Engineer: An arginine sits on a loop of the target, beside a helical surface of mixed charged and hydrophobic residues. The target is a Desulfovibrio cation transporter, possibly just one domain, and the binder is an antibody Fv.

The target sequence is: MEMLSFARYVRSFIPGRVRVRHPALRKPAVASEARMRLEGMRGIQSVEVNTETGSALILYNAKELTQDELIAEGVVWARWLNTKG

The starting design is: VH: EVQLVESGGDLVKPGGSLKLSCAASGFKFSRISMSWVRQTPDKRLEWVATIKNGDGDTYYPDTVKGRFTISRDNAKNTLYLQMSSLKSEDTAMYYCTRIQNMLGPEYHVIEYWGQGTSVTVSS VL: NIMMTQSPSSLAVSAGEKVTMNCKSSQSLLAPEFGKDPLAWYQQKPGQSPKLLIYWASTRFSGVPDRFTGSGSGTDFTLTISSVQTEDLAVYYCHQYNNEYTATFGGGTKLEIK

In silico complex, binder last:
Amino acid sequence: MEMLSFARYVRSFIPGRVRVRHPALRKPAVASEARMRLEGMRGIQSVEVNTETGSALILYNAKELTQDELIAEGVVWARWLNTKG
Amino acid sequence: EVQLVESGGDLVKPGGSLKLSCAASGFKFSRISMSWVRQTPDKRLEWVATIKNGDGDTYYPDTVKGRFTISRDNAKNTLYLQMSSLKSEDTAMYYCTRIQNMLGPEYHVIEYWGQGTSVTVSS
Amino acid sequence: NIMMTQSPSSLAVSAGEKVTMNCKSSQSLLAPEFGKDPLAWYQQKPGQSPKLLIYWASTRFSGVPDRFTGSGSGTDFTLTISSVQTEDLAVYYCHQYNNEYTATFGGGTKLEIK
Repeated sequence: MEMLSFARYVRSFIPGRVRVRHPALRKPAVASEARMRLEGMRGIQSVEVNTETGSALILYNAKELTQDELIAEGVVWARWLNTKG
Repeated sequence: EVQLVESGGDLVKPGGSLKLSCAASGFKFSRISMSWVRQTPDKRLEWVATIKNGDGDTYYPDTVKGRFTISRDNAKNTLYLQMSSLKSEDTAMYYCTRIQNMLGPEYHVIEYWGQGTSVTVSS
Repeated sequence: NIMMTQSPSSLAVSAGEKVTMNCKSSQSLLAPEFGKDPLAWYQQKPGQSPKLLIYWASTRFSGVPDRFTGSGSGTDFTLTISSVQTEDLAVYYCHQYNNEYTATFGGGTKLEIK
């Protein structure tokens, strides 16, 4: 149900690696805040944001952060990004 | 690999002061909101204070507001709780806690707990 | 403040049995901006610190066994252990972390193994 609100922004998703795209990430201030928050999240190893495309590549430790946990957090992230767009 | 080690718990008299410390390792401390939670002798849990990542905004329940101050030293990866005007009701095990970092940082779910440090307020 | 009431206060079951424990909030916990209930469950084994089991009402924390299931919404929440193991001896606490309110914990449910 709520997984669909996140899934529409996912471009690729395999264990340890997820790529998302959202128009709000083209705003430098939004991209900077999103990167800072994600880098502090448990299991996140790196976050790379391309503001020209609004794309974020997230590398994470799949032993520390499960796919179900990422989906749950992704719903929250998607709602937040929608308020910025 | 996340480690939270509290220290500074002691026996103090009512009206006294005490400063707790928490040494953090295994994560980017400055990026993470942190909290203190206490467990009273009857095993009840009570949130005590939160300090946000980044700008360091602080939050307290009415039970400790004005008497307790949470602070952090990001260069030393250390969280603090300065307690003053201590009461017998403040007797508890005090846990340093790491809060799950979210895009709405006012949401304070606890993802890791330290071992605790014991504070006893007694004559 | 939101009052969190846990029931039962204690229970004893045999290994392999299903256990259900409840947590009720005095007001709805739903966080409209996130579309989720900010409700967590913690396990505290004897002599240990609490550990996170479940957050957002139903999301298992990494490493938590599948036998632990969180469910419910609004004001009524349930932690279920589908087949209790001896190492599940603990006190279980619910915790609301809705940002409109002061964070509060339930009083705990003590699980004993016969």

Analyst: That arginine is R42. Numbering runs sequentially along each chain; HC and LC mark the binder's heavy and light chains, and unmarked residues are the target's. Every structure and binding outcome here is a computer prediction, not a measurement.

Engineer: HC E111, in CDR-H3, lies against R42 and forms a salt bridge with it. Is HC E111K predicted to bind more tightly or more loosely?

Analyst: Far more loosely. The model finds no reliable placement for this design. Lysine puts a positive charge beside arginine, so repulsion is the likely cause.

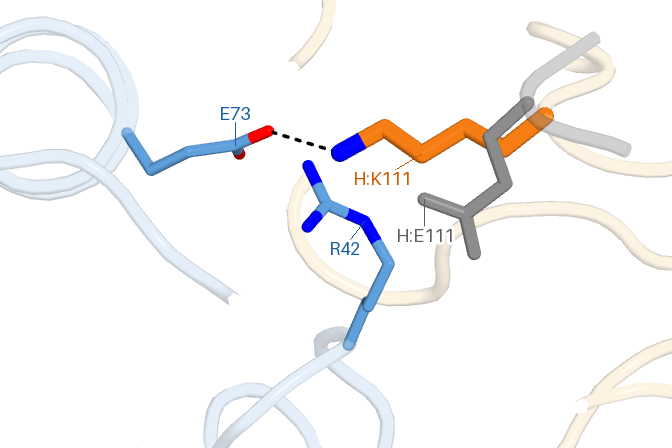
HC E111K near R42 and E73, with the old side chain gray, the new one orange and target residues blue. Each close-up shows one of several predicted models, with close polar atoms joined by dashes; some don't hold up in repeat predictions, and the text doesn't count them.

Engineer: LC W56, in CDR-L2, hydrogen-bonds to E73 and rests on V76. Does LC W56R hold the target as well?

Analyst: No, its predicted hold is far weaker, and its pose is uncertain. Arginine could pair with E73, but probably cannot replace a broad ring against hydrophobic V76.

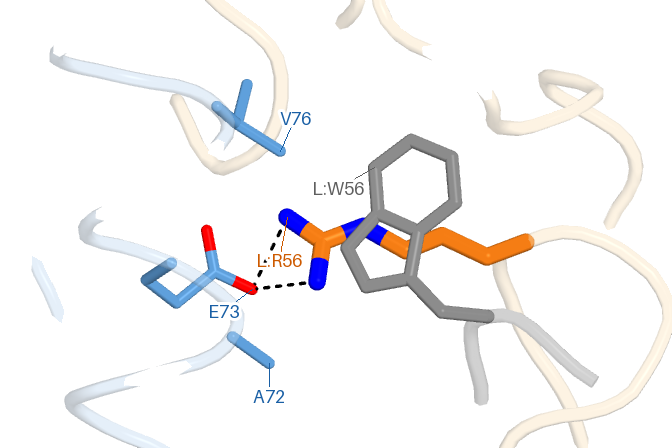
LC W56R with A72, E73 and V76.

Engineer: LC F34, in CDR-L1, touches V76 and makes a backbone hydrogen bond to R79. Framework residue LC Y55 lies against E69 and hydrogen-bonds to it. How would the antibody fare with both LC F34Y and LC Y55T?

Analyst: Much worse, by prediction, with no trustworthy pose. Threonine may be too short to reach E69, or the added hydroxyl may sit badly near V76. The edits can't be judged separately.

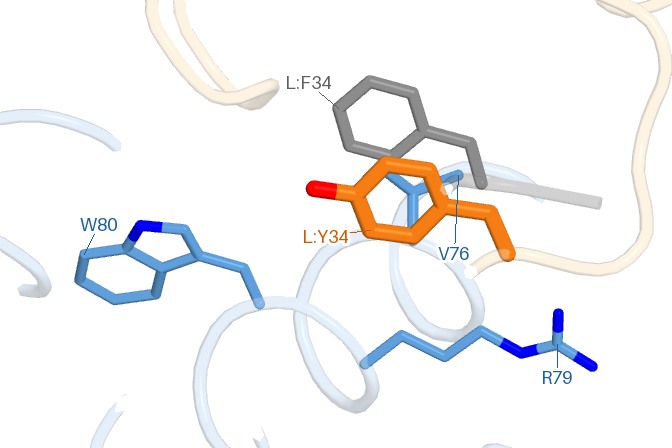
LC F34Y with V76, R79 and W80.

Engineer: Is LC F34L alone, at that same V76 contact, worth keeping?

Analyst: Not especially; predicted binding hardly changes. Leucine retains the V76 contact and the backbone bond to R79, so the ring seems dispensable.

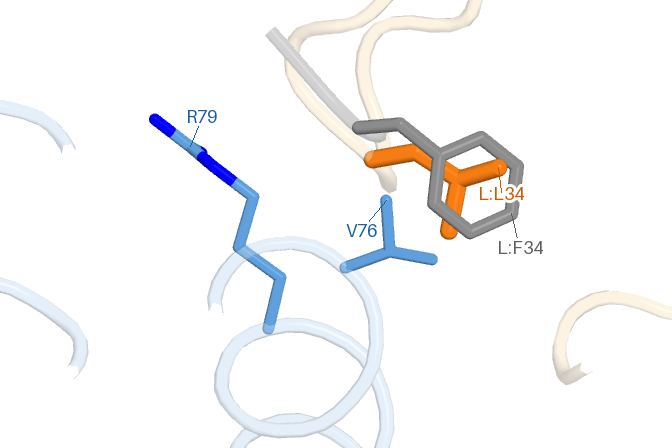
LC F34L with V76 and R79.

Engineer: Is HC E111Y, replacing the salt-bridge partner of R42, a downgrade?

Analyst: No, the model calls it a lateral move. Tyrosine still lies against R42, though the salt bridge goes, as do contacts elsewhere with W77, R79 and K63. A ring against arginine can apparently stand in for an acid. The starting design remains the best so far.

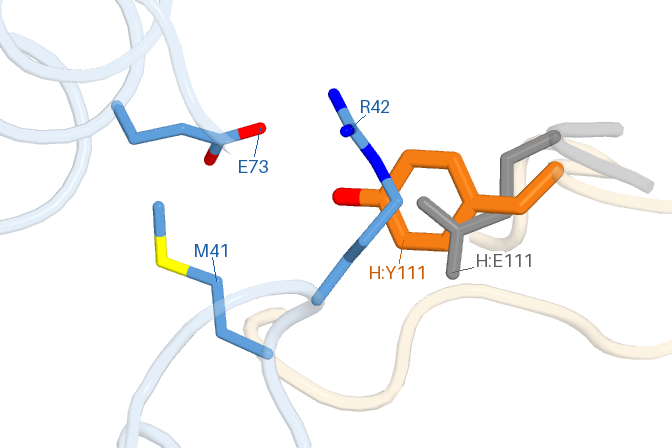
HC E111Y with M41, R42 and E73.

Engineer: HC L103, in CDR-H3, nestles against R37, W77 and W80. Does HC L103P do anything to binding?

Analyst: Yes, it strengthens predicted binding and becomes the best design so far. Proline keeps both tryptophans but leaves R37; HC M102 gains V76, and LC F34 loses its R79 bond. Proline's ring suits aromatic faces and may also stiffen the loop helpfully.

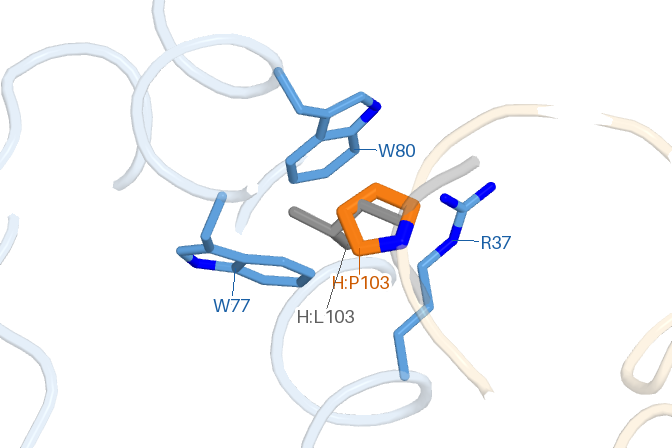
HC L103P with R37, W77 and W80.

Engineer: LC T59, in CDR-L2, sits against E69 and A72. Is LC T59M tighter or looser?

Analyst: Far looser in the prediction, with no dependable pose. The longer methionine probably lacks room so close to the helix.

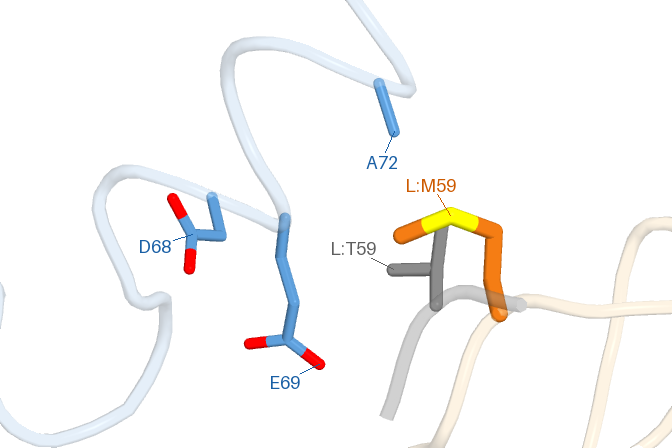
LC T59M with D68, E69 and A72.

Engineer: With HC E111 bridging to R42 and LC F34 touching V76, does a design with HC E111D and LC F34L hold on as well?

Analyst: No, it is predicted to hold less well. Aspartate only grazes R42, while leucine touches V76 and W80 and regains the backbone bond to R79. HC Q100 trades its E73 bond for contact with R42, and contacts with V76 and A72 lapse elsewhere. Since leucine was neutral earlier, aspartate's shorter reach is the likelier cause.

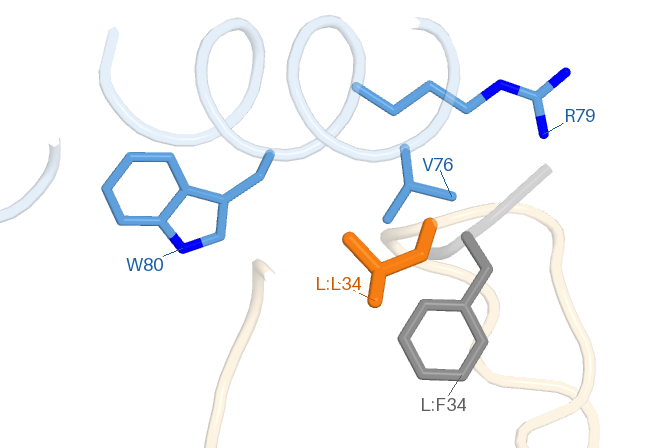
LC F34L with V76, R79 and W80.

Engineer: In CDR-H3, HC Q100 hydrogen-bonds to E73 and HC M102 lies on E73 and V76, which LC F34 also touches. Would HC Q100S, HC M102G and LC F34L together help or hurt?

Analyst: They help, the model says, and all three carry forward in the best design so far. Serine has no lasting target contact, glycine just brushes R37, and leucine keeps V76. Those contacts don't explain the gain. Smaller side chains may let the loop settle, but no single edit can take credit.

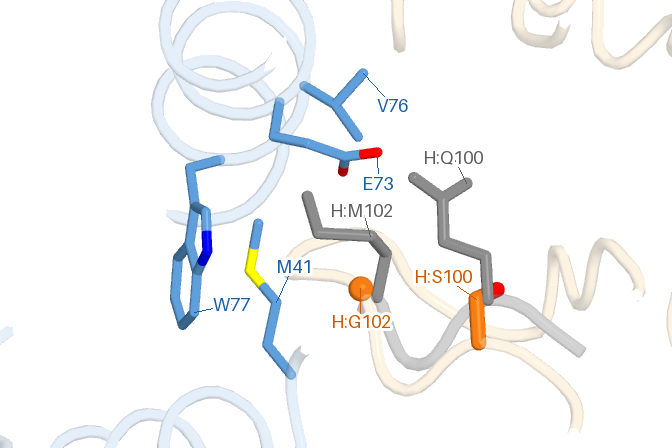
HC M102G and HC Q100S with M41, E73, V76 and W77.

Engineer: LC E33, in CDR-L1, only skims R79. Is LC E33D worth adopting?

Analyst: Not especially, as predicted binding stays about level. Aspartate bonds to R79 through the backbone, which presumably depends little on side-chain length.

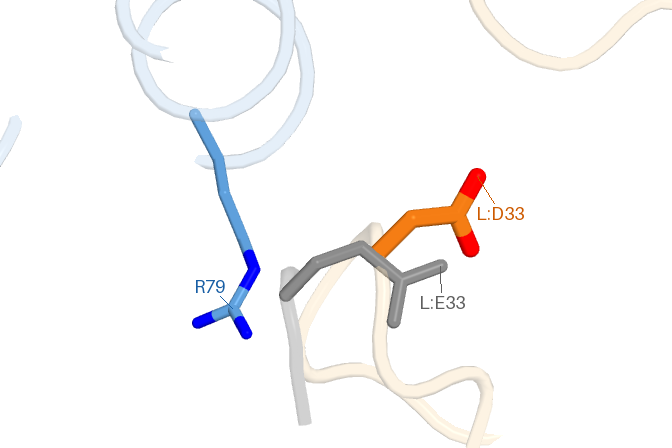
LC E33D with R79.

Engineer: LC L34 touches V76, and LC Y55 now hydrogen-bonds to R42 as well as E69, which it rests against. Is LC L34Y with LC Y55V a downgrade?

Analyst: Yes, a large predicted downgrade, without a credible pose. Valine cannot make the tyrosine's side-chain hydrogen bonds. But as before, removing LC Y55 coincides with putting tyrosine at LC 34, so either could be responsible.

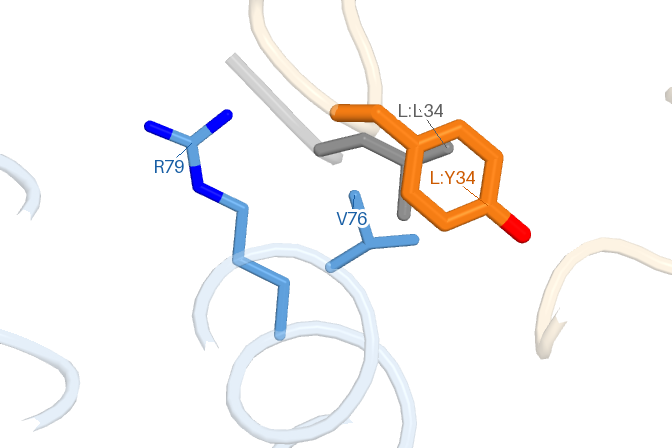
LC L34Y with V76 and R79.

Engineer: HC E106, in CDR-H3, makes glancing contact with R37. Does HC E106D have any effect?

Analyst: Not really, it's neutral in the model. Aspartate has no persistent target contact, and there was probably little to lose in this pose.

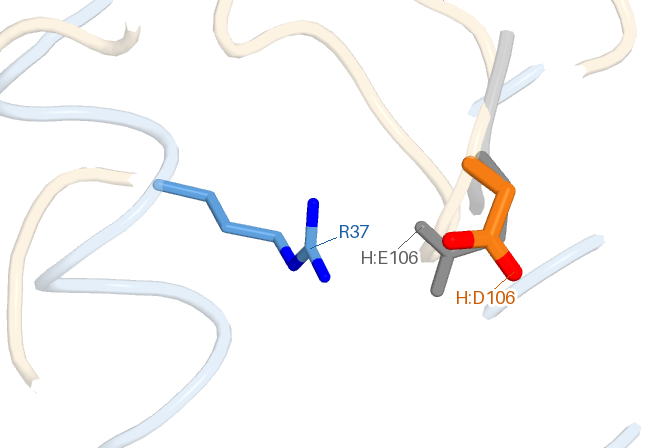
HC E106D with R37.

Engineer: LC W56 bonds to E73 and covers V76, while LC F61, also in CDR-L2, lies against R42. Is LC W56K with LC F61Y tighter or looser?

Analyst: Much looser, as computed, and the pose is unresolved. The earlier arginine result points to a flexible cation replacing tryptophan as the likely problem, though LC F61Y isn't tested alone.

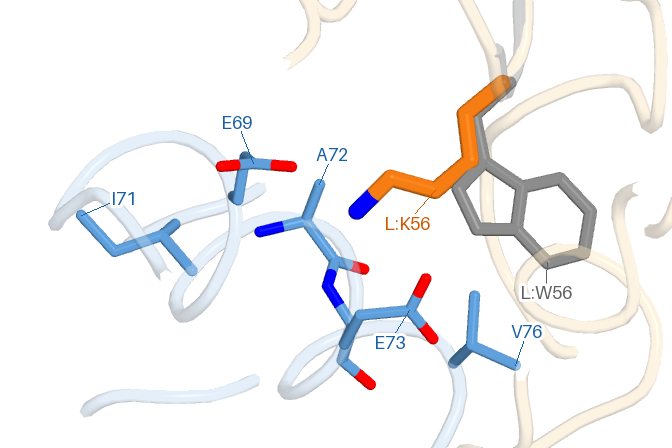
LC W56K laid onto the earlier design's pose, with E69, I71, A72, E73 and V76.

Engineer: HC G54, in CDR-H2, has no regular target contact, and LC G35, in CDR-L1, hardly reaches R79. With HC G54D and LC G35E, does the binder hold on as well?

Analyst: Yes, and it is predicted to hold better, making this the best design so far. The aspartate makes no steady contact, but the glutamate lies along V75, V76 and R79. HC P103 gains a backbone bond to R79, HC E106 a salt bridge to it, and HC Y107 a hydrogen bond to E73. Meanwhile LC L34 leaves V76, LC K36 leaves V75, and LC W56 loses its E73 bond. Filling space beside the helix and bringing acids near R79 plausibly helps, though neither edit is isolated.

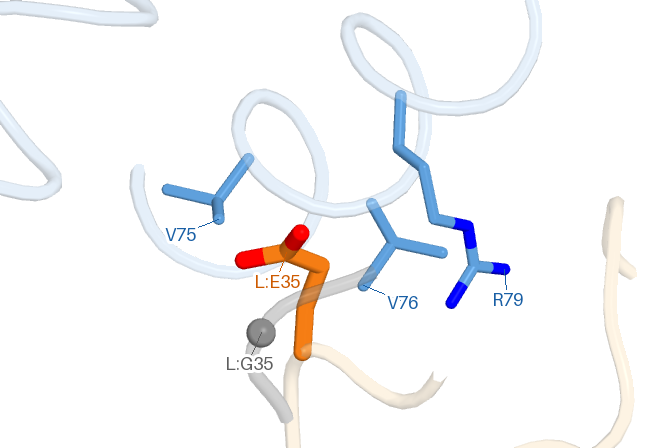
LC G35E with V75, V76 and R79.

Engineer: LC E33 now has a backbone bond to R79. Would LC E33D be better or worse in this setting?

Analyst: Neither, by prediction. The bond persists, again suggesting that either acid serves.

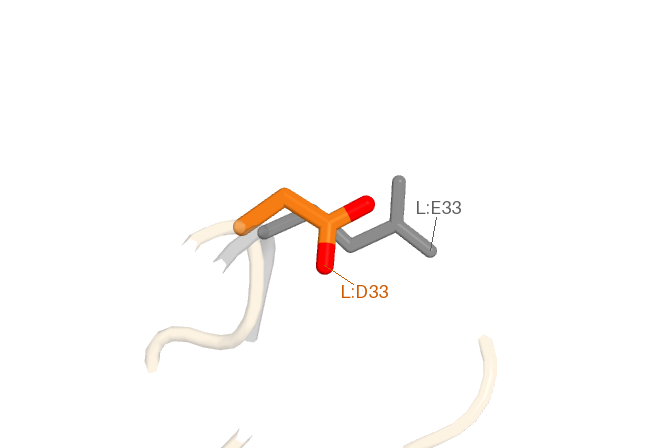
LC E33D, with no target residue close enough to be drawn.

Engineer: HC N101, in CDR-H3, lightly touches G40. Would HC N101V be worth keeping?

Analyst: No, predicted binding declines sharply. Valine meets R37, LC E35 forms a salt bridge with R79, and LC L34 and LC W56 recover their earlier contacts. However, HC P103 and HC E106 lose their bonds to R79, and HC Y107 its bond to E73. Branched valine may distort a loop shape that asparagine supports.

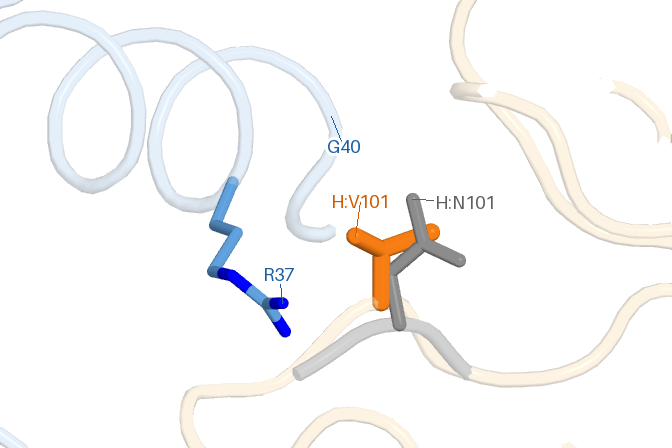
HC N101V with R37 and G40.

Engineer: Consider HC N101V with LC P32S and LC E33D. The asparagine skims G40, the CDR-L1 proline has no stable contact, and the glutamate's backbone bonds to R79. Is that a downgrade?

Analyst: Yes, a predicted downgrade from the best design so far. Valine touches R37 and G40, and both new LC residues make backbone bonds to R79. LC E35 gains bonds to S5 and R79, and LC W56 to E73. Yet HC P103 and HC E106 again lose their R79 bonds, and HC G102 its backbone bond to R37. The LC edits may partly offset a disturbed CDR-H3.

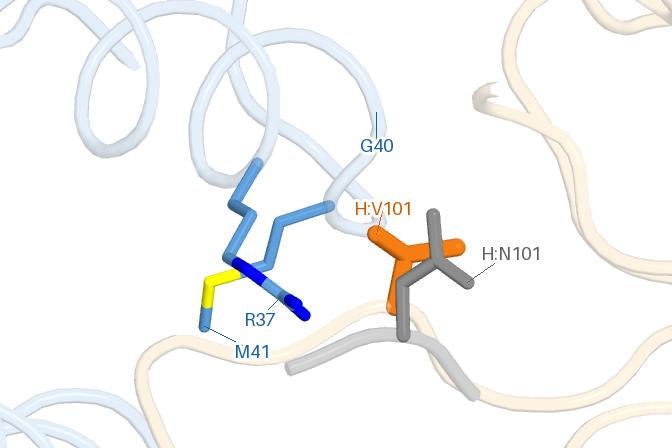
HC N101V with R37, G40 and M41.

Engineer: LC F61 rests against R42. Does LC F61A do anything to binding?

Analyst: Yes, it greatly weakens predicted binding. Alanine scarcely reaches R42 or E69. HC D54 gains M36 and LC E35 bridges to R79, but HC P103, HC E106 and LC E33 lose their R79 bonds. Removing the ring probably loosens the grip on R42 and lets the interface shift.

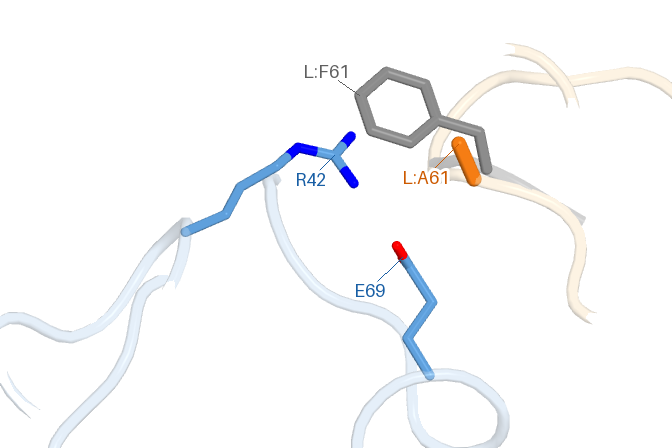
LC F61A with R42 and E69.

Engineer: Which design is best overall?

Analyst: The one carrying HC G54D, HC Q100S, HC M102G, HC L103P, LC F34L and LC G35E. It is predicted to bind far better than the start, with a confidently modelled interface.

Its sequence is: VH: EVQLVESGGDLVKPGGSLKLSCAASGFKFSRISMSWVRQTPDKRLEWVATIKNDDGDTYYPDTVKGRFTISRDNAKNTLYLQMSSLKSEDTAMYYCTRISNGPGPEYHVIEYWGQGTSVTVSS VL: NIMMTQSPSSLAVSAGEKVTMNCKSSQSLLAPELEKDPLAWYQQKPGQSPKLLIYWASTRFSGVPDRFTGSGSGTDFTLTISSVQTEDLAVYYCHQYNNEYTATFGGGTKLEIK

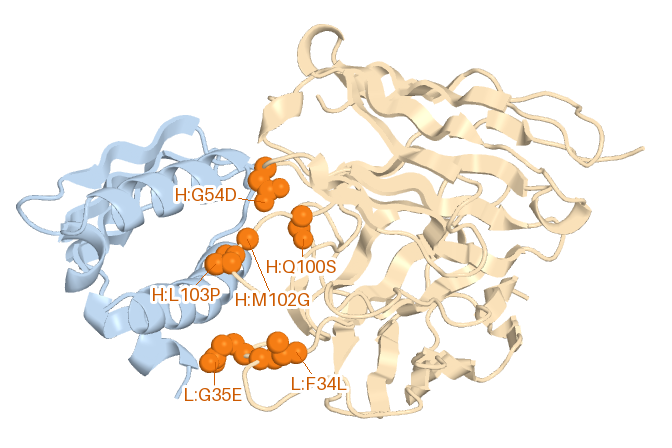
The whole final complex, with the target pale blue, the binder pale orange and side chains that differ from the start as orange spheres.

Engineer: What does this target want from a binder?

Analyst: The predictions favor surrounding R42 with rings and an acid: LC F61, HC Y112 and HC E111, where tyrosine also serves. Along the helix from E69 to V76, they favor tryptophan at LC 56, a small residue at LC 59 and, less certainly, tyrosine at LC 55. Proline at HC 103 suits W77 and W80, and the small residues at HC 100 and HC 102 are favored as a set with leucine at LC 34. Around R79, the preferred arrangement has glutamates at LC 35 and HC 106, with backbone bonds from both chains.

The predictions disfavor lysine at HC 111 and probably aspartate there too, cations at LC 56, methionine at LC 59, alanine at LC 61 and valine at HC 101. New contacts elsewhere don't appear to make up for loosening the hold of CDR-H3 on R79.